The starting design is an 89-residue, three-helix minibinder directed against a bacterial DUF1801 domain-containing protein.

Target sequence: MPSPKKKITPRKAASKNKEPKAIKYTDKSPGQPELVPIFEEIKKLLLPYAKGSIRIRGEAGGQINLVSEKEILVNGKKKPEVYFASALVQKGYVGFYFMPVYAEPEMKRIFQPELLGCLKGKSCFHIKKKDPILFSQIRSALELGYQEYRKKDWVD

Starting design: QPLTDTEINQTIEQILDVLEDYIEEEGITFDTEDEFDDYFDEVAEDVANGSTESGVVLSPVQVRVLQENHDFVRFMLLQRLKEARRRRQ

A model of the two together, with the target as the first chain:
Amino acid sequence: MPSPKKKITPRKAASKNKEPKAIKYTDKSPGQPELVPIFEEIKKLLLPYAKGSIRIRGEAGGQINLVSEKEILVNGKKKPEVYFASALVQKGYVGFYFMPVYAEPEMKRIFQPELLGCLKGKSCFHIKKKDPILFSQIRSALELGYQEYRKKDWVD
Amino acid sequence: QPLTDTEINQTIEQILDVLEDYIEEEGITFDTEDEFDDYFDEVAEDVANGSTESGVVLSPVQVRVLQENHDFVRFMLLQRLKEARRRRQ
Repeated sequence: MPSPKKKITPRKAASKNKEPKAIKYTDKSPGQPELVPIFEEIKKLLLPYAKGSIRIRGEAGGQINLVSEKEILVNGKKKPEVYFASALVQKGYVGFYFMPVYAEPEMKRIFQPELLGCLKGKSCFHIKKKDPILFSQIRSALELGYQEYRKKDWVD
Repeated sequence: QPLTDTEINQTIEQILDVLEDYIEEEGITFDTEDEFDDYFDEVAEDVANGSTESGVVLSPVQVRVLQENHDFVRFMLLQRLKEARRRRQ
């Protein structure tokens, strides 16, 4: 259990959500210049997929999200969009988030060894070095994930 | 018996809905993404330890799924909150 001094208690809105404020993105790249080339390589691999229904969100220094803005059907429920993949500079690593593993569980078997070694949980990879092997394996995963989204009609 | 991958994904959606609804219902706000990350990590730890100090209640299955998918749930909850604030402008 965290001690009382470690407990986070954010302020409640004074007007009960009548004062909307953007949550400020903090680019963590300053102070971690070694992560910038890593993020930029992953961004290059993501950008070709920003087509059809897939839109870019959060493209500020150190963040990019690809979201298919297409209404889809998941287990009989309509969803207005589905995330495809993201890269985010974090403390000490670049997070590569690969959502197709949630669309098709067998996708976990496509991860090649070096990329798999970076996996935390099911879908988040902690990329800590500029490694052409890792980038090649990310490229392969992205293409297979995109084709799975095409099969499910989750992208145009 | 263990959950299927489909049931795991449905449980993740339930967790996201519970947390988003709680945050909105309680009027909890964050100035920065770091504040949100800290809040989320404290809530996840509290529910994992069986605590209710956060005010969040998850079933034992939901707690296990949250622990196994921590980074994804944190990331997606943040995106939901950012989008919800954008739409209210």

All structures and binding effects described here are predicted by computation, and none has been measured in a laboratory.

The binder's third helix lies across target strands bearing Tyr83, Tyr97 and His126, while its first helix runs past target Tyr102 and Pro105. The second helix and the loop before it meet a target loop around Ile23 to Lys28. Each variant is compared with the template, the best design so far.

## Glutamate 33 to threonine

Binder Glu33, early in helix 2, rests against target Ile23 and Tyr25 and shares a backbone hydrogen bond with Lys24. Replacing it with threonine gives a large predicted gain, and this variant becomes the template.

Thr33 keeps the Lys24 and Tyr25 contacts and adds a hydrogen bond to the backbone of target Thr26. A short side chain with a hydroxyl probably suits this close approach of the two backbones better than a long, charged one.

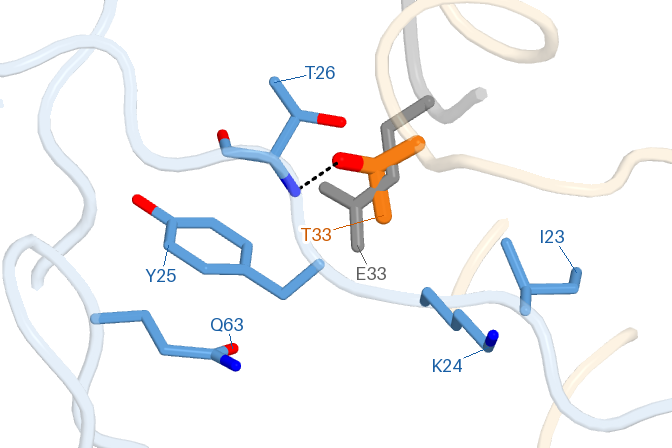
Glutamate 33 (gray) to threonine (orange), with target residues in blue, including Ile23, Lys24, Tyr25 and Thr26. These views use one predicted model apiece and draw its polar contacts as dashes; the description keeps to bonds found in a majority of the models.

## Isoleucine 12 to valine

In helix 1, binder Ile12 sits against target Tyr102. The valine variant is far less likely to bind, by the model, and is set aside.

Val12 makes no lasting target contact, and binder Asp71 loses its hold on target Tyr97. Valine is just one carbon smaller, which suggests that this position needs enough hydrophobic reach to meet the Tyr102 ring.

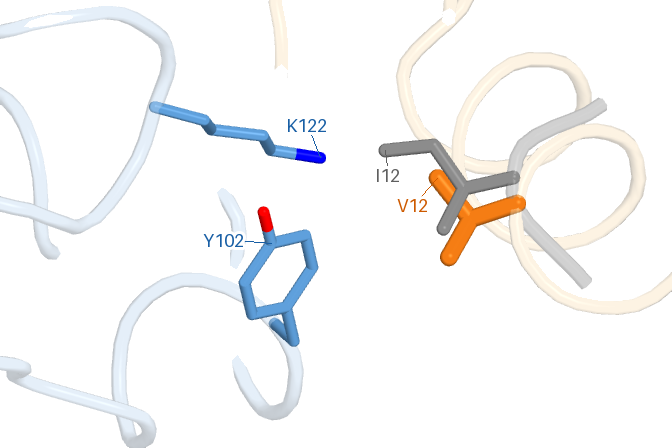
Isoleucine 12 to valine, with target Tyr102 and Lys122.

## Asparagine 9 to glutamate

Binder Asn9, in helix 1, lies against target Tyr102 and hydrogen-bonds to its backbone and to target Lys122. With glutamate here, the design ranks far lower, so the template stands.

Glu9 forms a salt bridge with target Lys79 instead, and the binder shifts position. Asparagine's amide can donate a hydrogen bond to a backbone carbonyl whereas a carboxylate cannot, which may explain the loss.

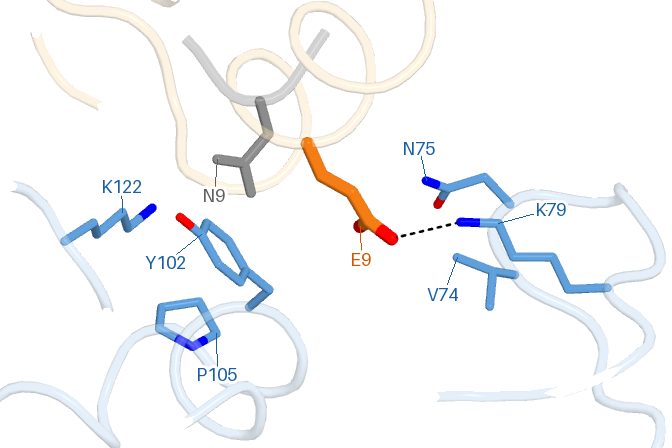
Asparagine 9 to glutamate, with target residues including Lys79, Tyr102 and Lys122.

## Arginine 86 to tyrosine

Near the end of helix 3, binder Arg86 forms a salt bridge with target Glu81 but also lies near the positive target Arg57. Tyrosine leaves the ranking about the same and is not adopted.

Tyr86 has no stable partner on the target. Removing an attraction and a repulsion together may leave little net effect.

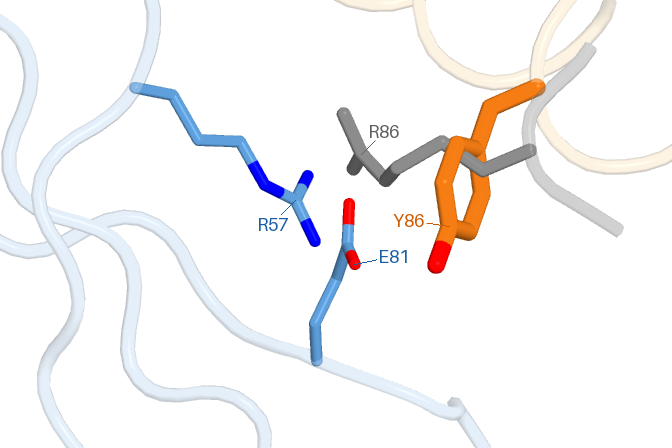
Arginine 86 to tyrosine, with target Arg57 and Glu81.

## Aspartate 71 to tryptophan

Binder Asp71, in helix 3, hydrogen-bonds to target Tyr93, Tyr97 and His126 and touches Cys124. A large predicted loss follows its replacement with tryptophan, and aspartate stays.

Trp71 leans on target Lys120, Cys124 and His126 but makes none of those hydrogen bonds. This cluster of polar groups appears to need a compact acceptor, for which a bulky ring is a poor substitute.

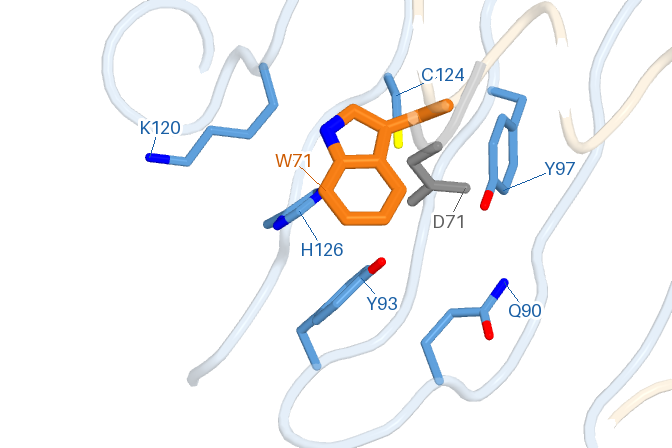
Aspartate 71 to tryptophan, with target residues including Tyr93, Tyr97, Lys120, Cys124 and His126.

## Aspartate 5 to leucine

At the start of helix 1, binder Asp5 touches target Pro105 and forms salt bridges with Lys108 and Lys122. By the model, the leucine variant is about as likely to bind as the template, which is retained.

Leu5 keeps only the Pro105 contact. The salt bridges may add little because water competes for these charges.

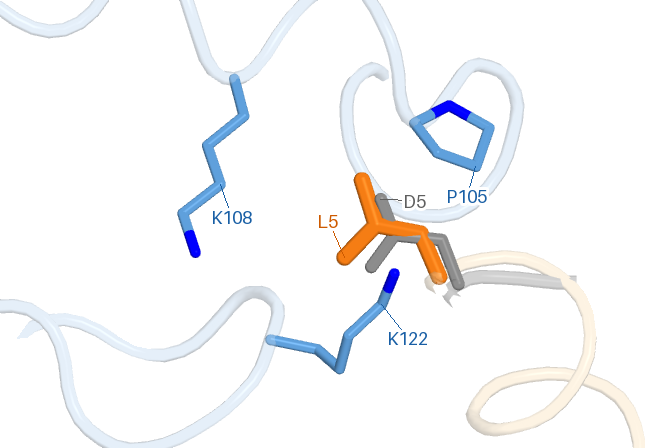
Aspartate 5 to leucine, with target Pro105, Lys108 and Lys122.

## Arginine 74 to proline

Binder Arg74, within helix 3, only grazes target Gln90 and Tyr93. The proline variant ranks much lower and is dropped.

Pro74 makes no persistent contact, and nearby binder residues lose hydrogen bonds: Asn69 to the backbone of target Lys122, and Asp71 to target Tyr97. Proline lacks the backbone amide hydrogen that a helix relies on, so it probably distorts this central stretch of the interface.

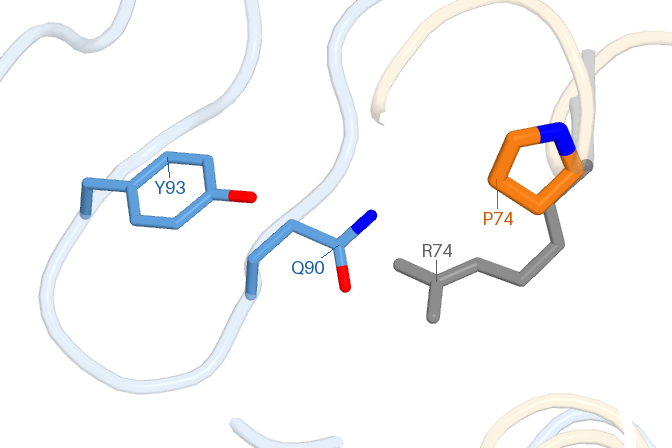
Arginine 74 to proline, with target Gln90 and Tyr93.

## Arginine 85 to asparagine

Late in helix 3, binder Arg85 lies along target Pro20, Lys21 and Ile23 and hydrogen-bonds to the Lys21 backbone. Asparagine brings a predicted gain and joins Thr33 in the template.

Asn85 preserves that hydrogen bond and the Pro20 contact but adds nothing new, so the contacts alone do not explain the gain. A shorter side chain may give up less freedom in making the same bond.

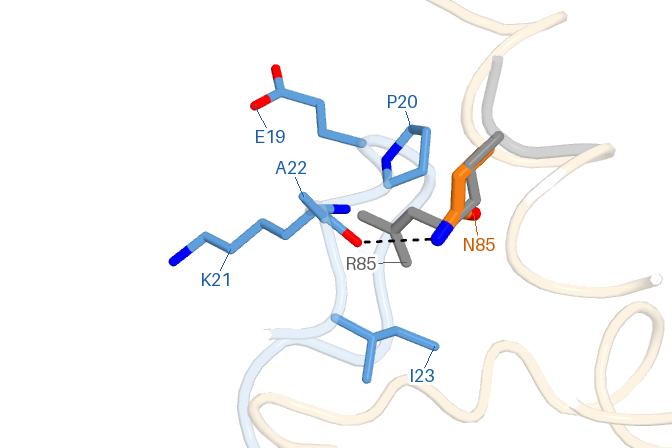
Arginine 85 to asparagine, with target residues including Pro20, Lys21 and Ile23.

## Glutamate 13 to aspartate

Binder Glu13, in helix 1, hydrogen-bonds to target Tyr102. Shortening it to aspartate produces no clear predicted gain or loss, and the template keeps glutamate.

Asp13 makes the same bond, so either acidic side chain seems able to reach the tyrosine.

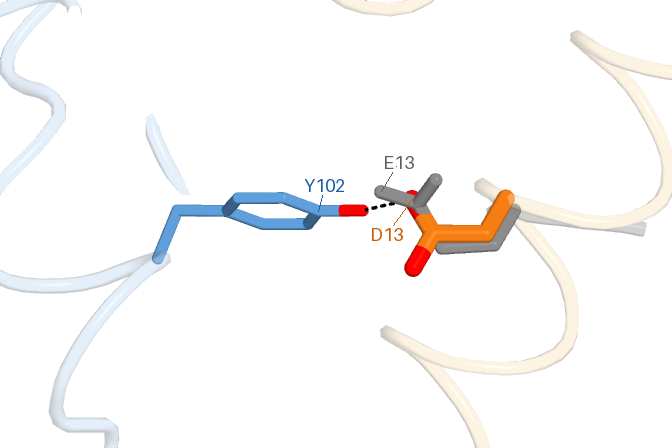
Glutamate 13 to aspartate, with target Tyr102.

## Asparagine 9 to glutamate, with Asn85 present

In the current template, binder Asn9 still rests on target Tyr102 and hydrogen-bonds to its backbone. Glutamate again causes a large predicted loss and is not kept.

Glu9 merely brushes target Val74, Asn75 and Tyr102, while binder Glu13 trades its bond to Tyr102 for a salt bridge with target Lys79. The agreement across both templates suggests that the neutral amide helps hold helix 1 against Tyr102.

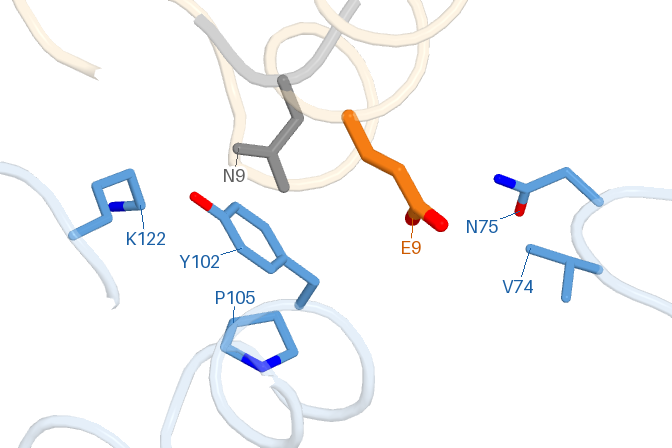
Asparagine 9 to glutamate, with target residues including Val74, Asn75 and Tyr102.

## Aspartate 31 to lysine

In the loop before helix 2, binder Asp31 pairs its backbone with that of target Lys24. Reversing the charge with lysine hardly moves the ranking, and the template is unchanged.

Lys31 maintains the hydrogen bond. Since it involves only backbone atoms, the side chain probably matters little.

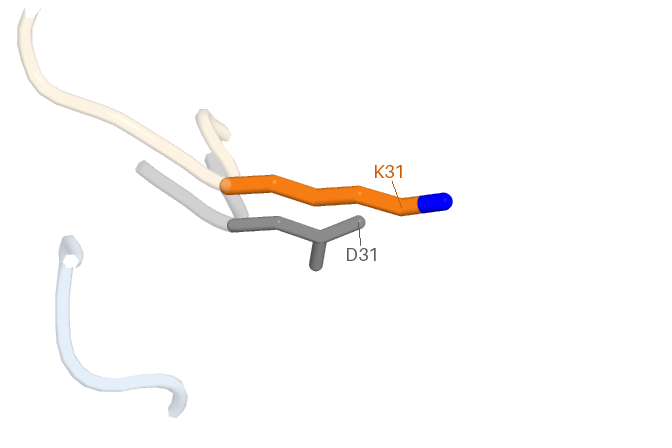
Aspartate 31 to lysine, with no target residue near enough to be drawn.

## Phenylalanine 75 to leucine

Binder Phe75, in helix 3, nestles among target Tyr83, Ser86, Leu88 and Tyr97. The model finds the leucine variant less likely to bind, so phenylalanine remains.

Leu75 reaches only Leu88 and Tyr97, and the binder settles into a different position. Although hydrophobic, leucine apparently cannot cover this patch of strands as a broad aromatic ring does.

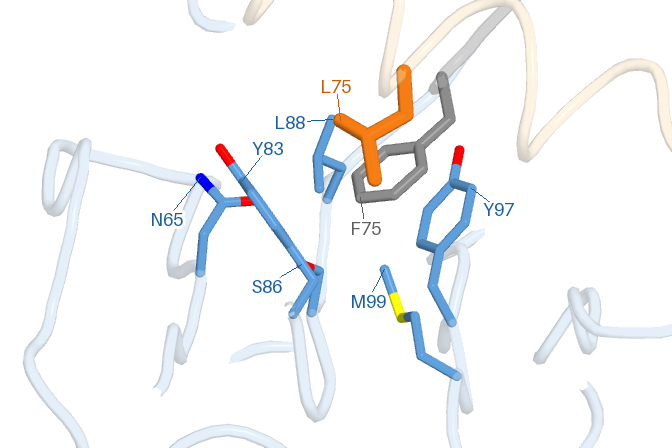
Phenylalanine 75 to leucine, with target residues including Tyr83, Ser86, Leu88 and Tyr97.

## Leucine 19 to isoleucine

Binder Leu19, in helix 1, has no consistent contact with the target. The isoleucine variant ranks about level with the template and is not carried forward.

Ile19 also stays clear of the target, which probably explains the tolerance. Binder Asp5 loses its salt bridge with target Lys108, again at no evident cost.

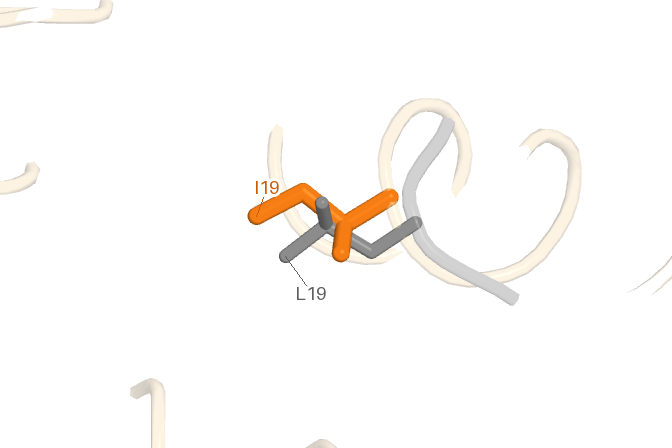
Leucine 19 to isoleucine, with no target residue close enough to show.

## Phenylalanine 30 to lysine

Binder Phe30, in the loop after helix 1, rests on target Ile23. Lysine makes the design neither clearly more nor less likely to bind, by the model, and the template stands.

Lys30 only skims Ile23, and binder Tyr39 loses contact with target Pro10. These outlying hydrophobic contacts seem to contribute less than those of binder Phe75.

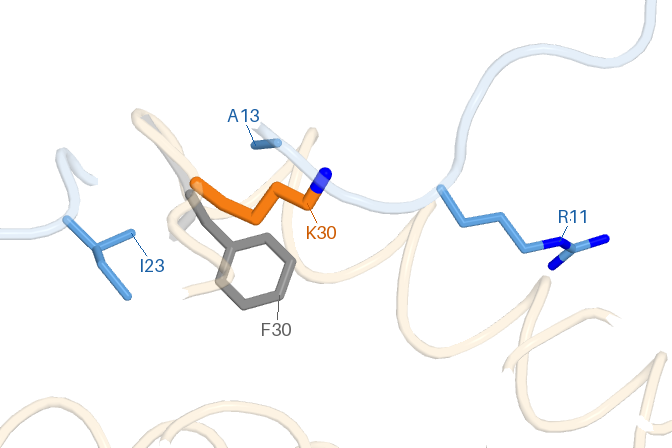
Phenylalanine 30 to lysine, with target Arg11, Ala13 and Ile23.

## Glutamate 26 to threonine

At the end of helix 1, binder Glu26 forms a salt bridge with target Lys12. The ranking is essentially unchanged with threonine, so glutamate is retained.

Thr26 does not engage the target in any sustained way. Lys12 lies in a probably mobile stretch near the target's N terminus, where a salt bridge may be worth little.

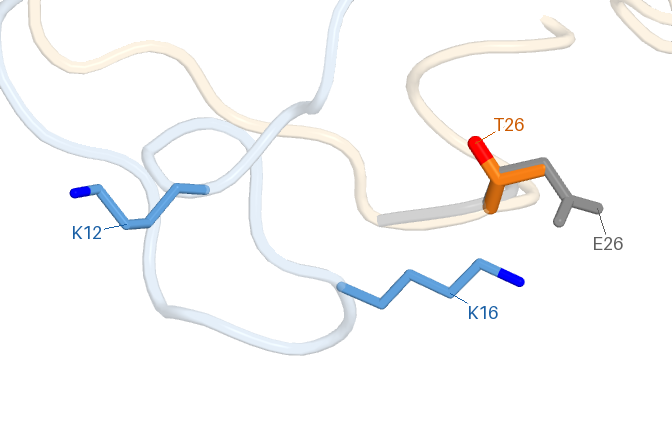
Glutamate 26 to threonine, with target Lys12 and Lys16.

## The final design

The best design overall carries two replacements, glutamate 33 to threonine and arginine 85 to asparagine. It ranks far higher than the starting design, and its interface is predicted with confidence.

Final sequence: QPLTDTEINQTIEQILDVLEDYIEEEGITFDTTDEFDDYFDEVAEDVANGSTESGVVLSPVQVRVLQENHDFVRFMLLQRLKEANRRRQ

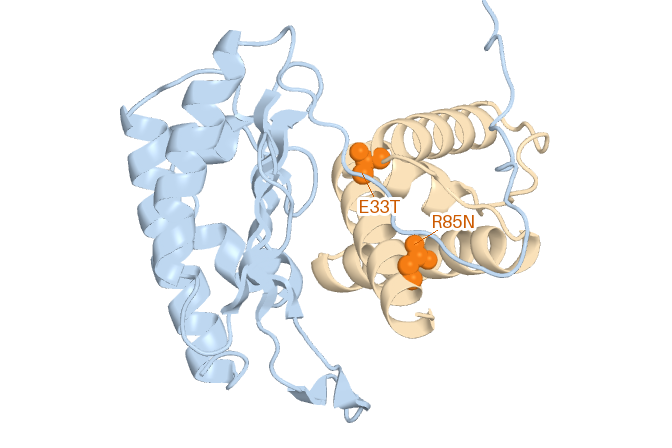
The final complex, with the target in pale blue, the binder in pale orange, and the side chains of binder Thr33 and Asn85 as orange spheres.

## What this target wants from a binder

The predictions favor an unbroken third helix with a small hydrogen-bond acceptor at position 71, facing target Tyr93, Tyr97 and His126, and an aromatic ring at 75, covering the patch around target Tyr83 and Leu88. Around target Tyr102, they favor a binder with a neutral amide at 9, a hydrophobic side chain with isoleucine's reach at 12, and either acid at 13. Along the target loop from Pro20 to Thr26, they favor short polar side chains that bond to the backbone, as binder Thr33 and Asn85 do.

Binder positions 5, 19, 26, 30, 31 and 86 each tolerate the one replacement tried, and the peripheral salt bridges tested appear individually dispensable. By the model, the changes to avoid are glutamate at 9, smaller side chains at 12 or 75, a bulky ring at 71, and proline within the third helix.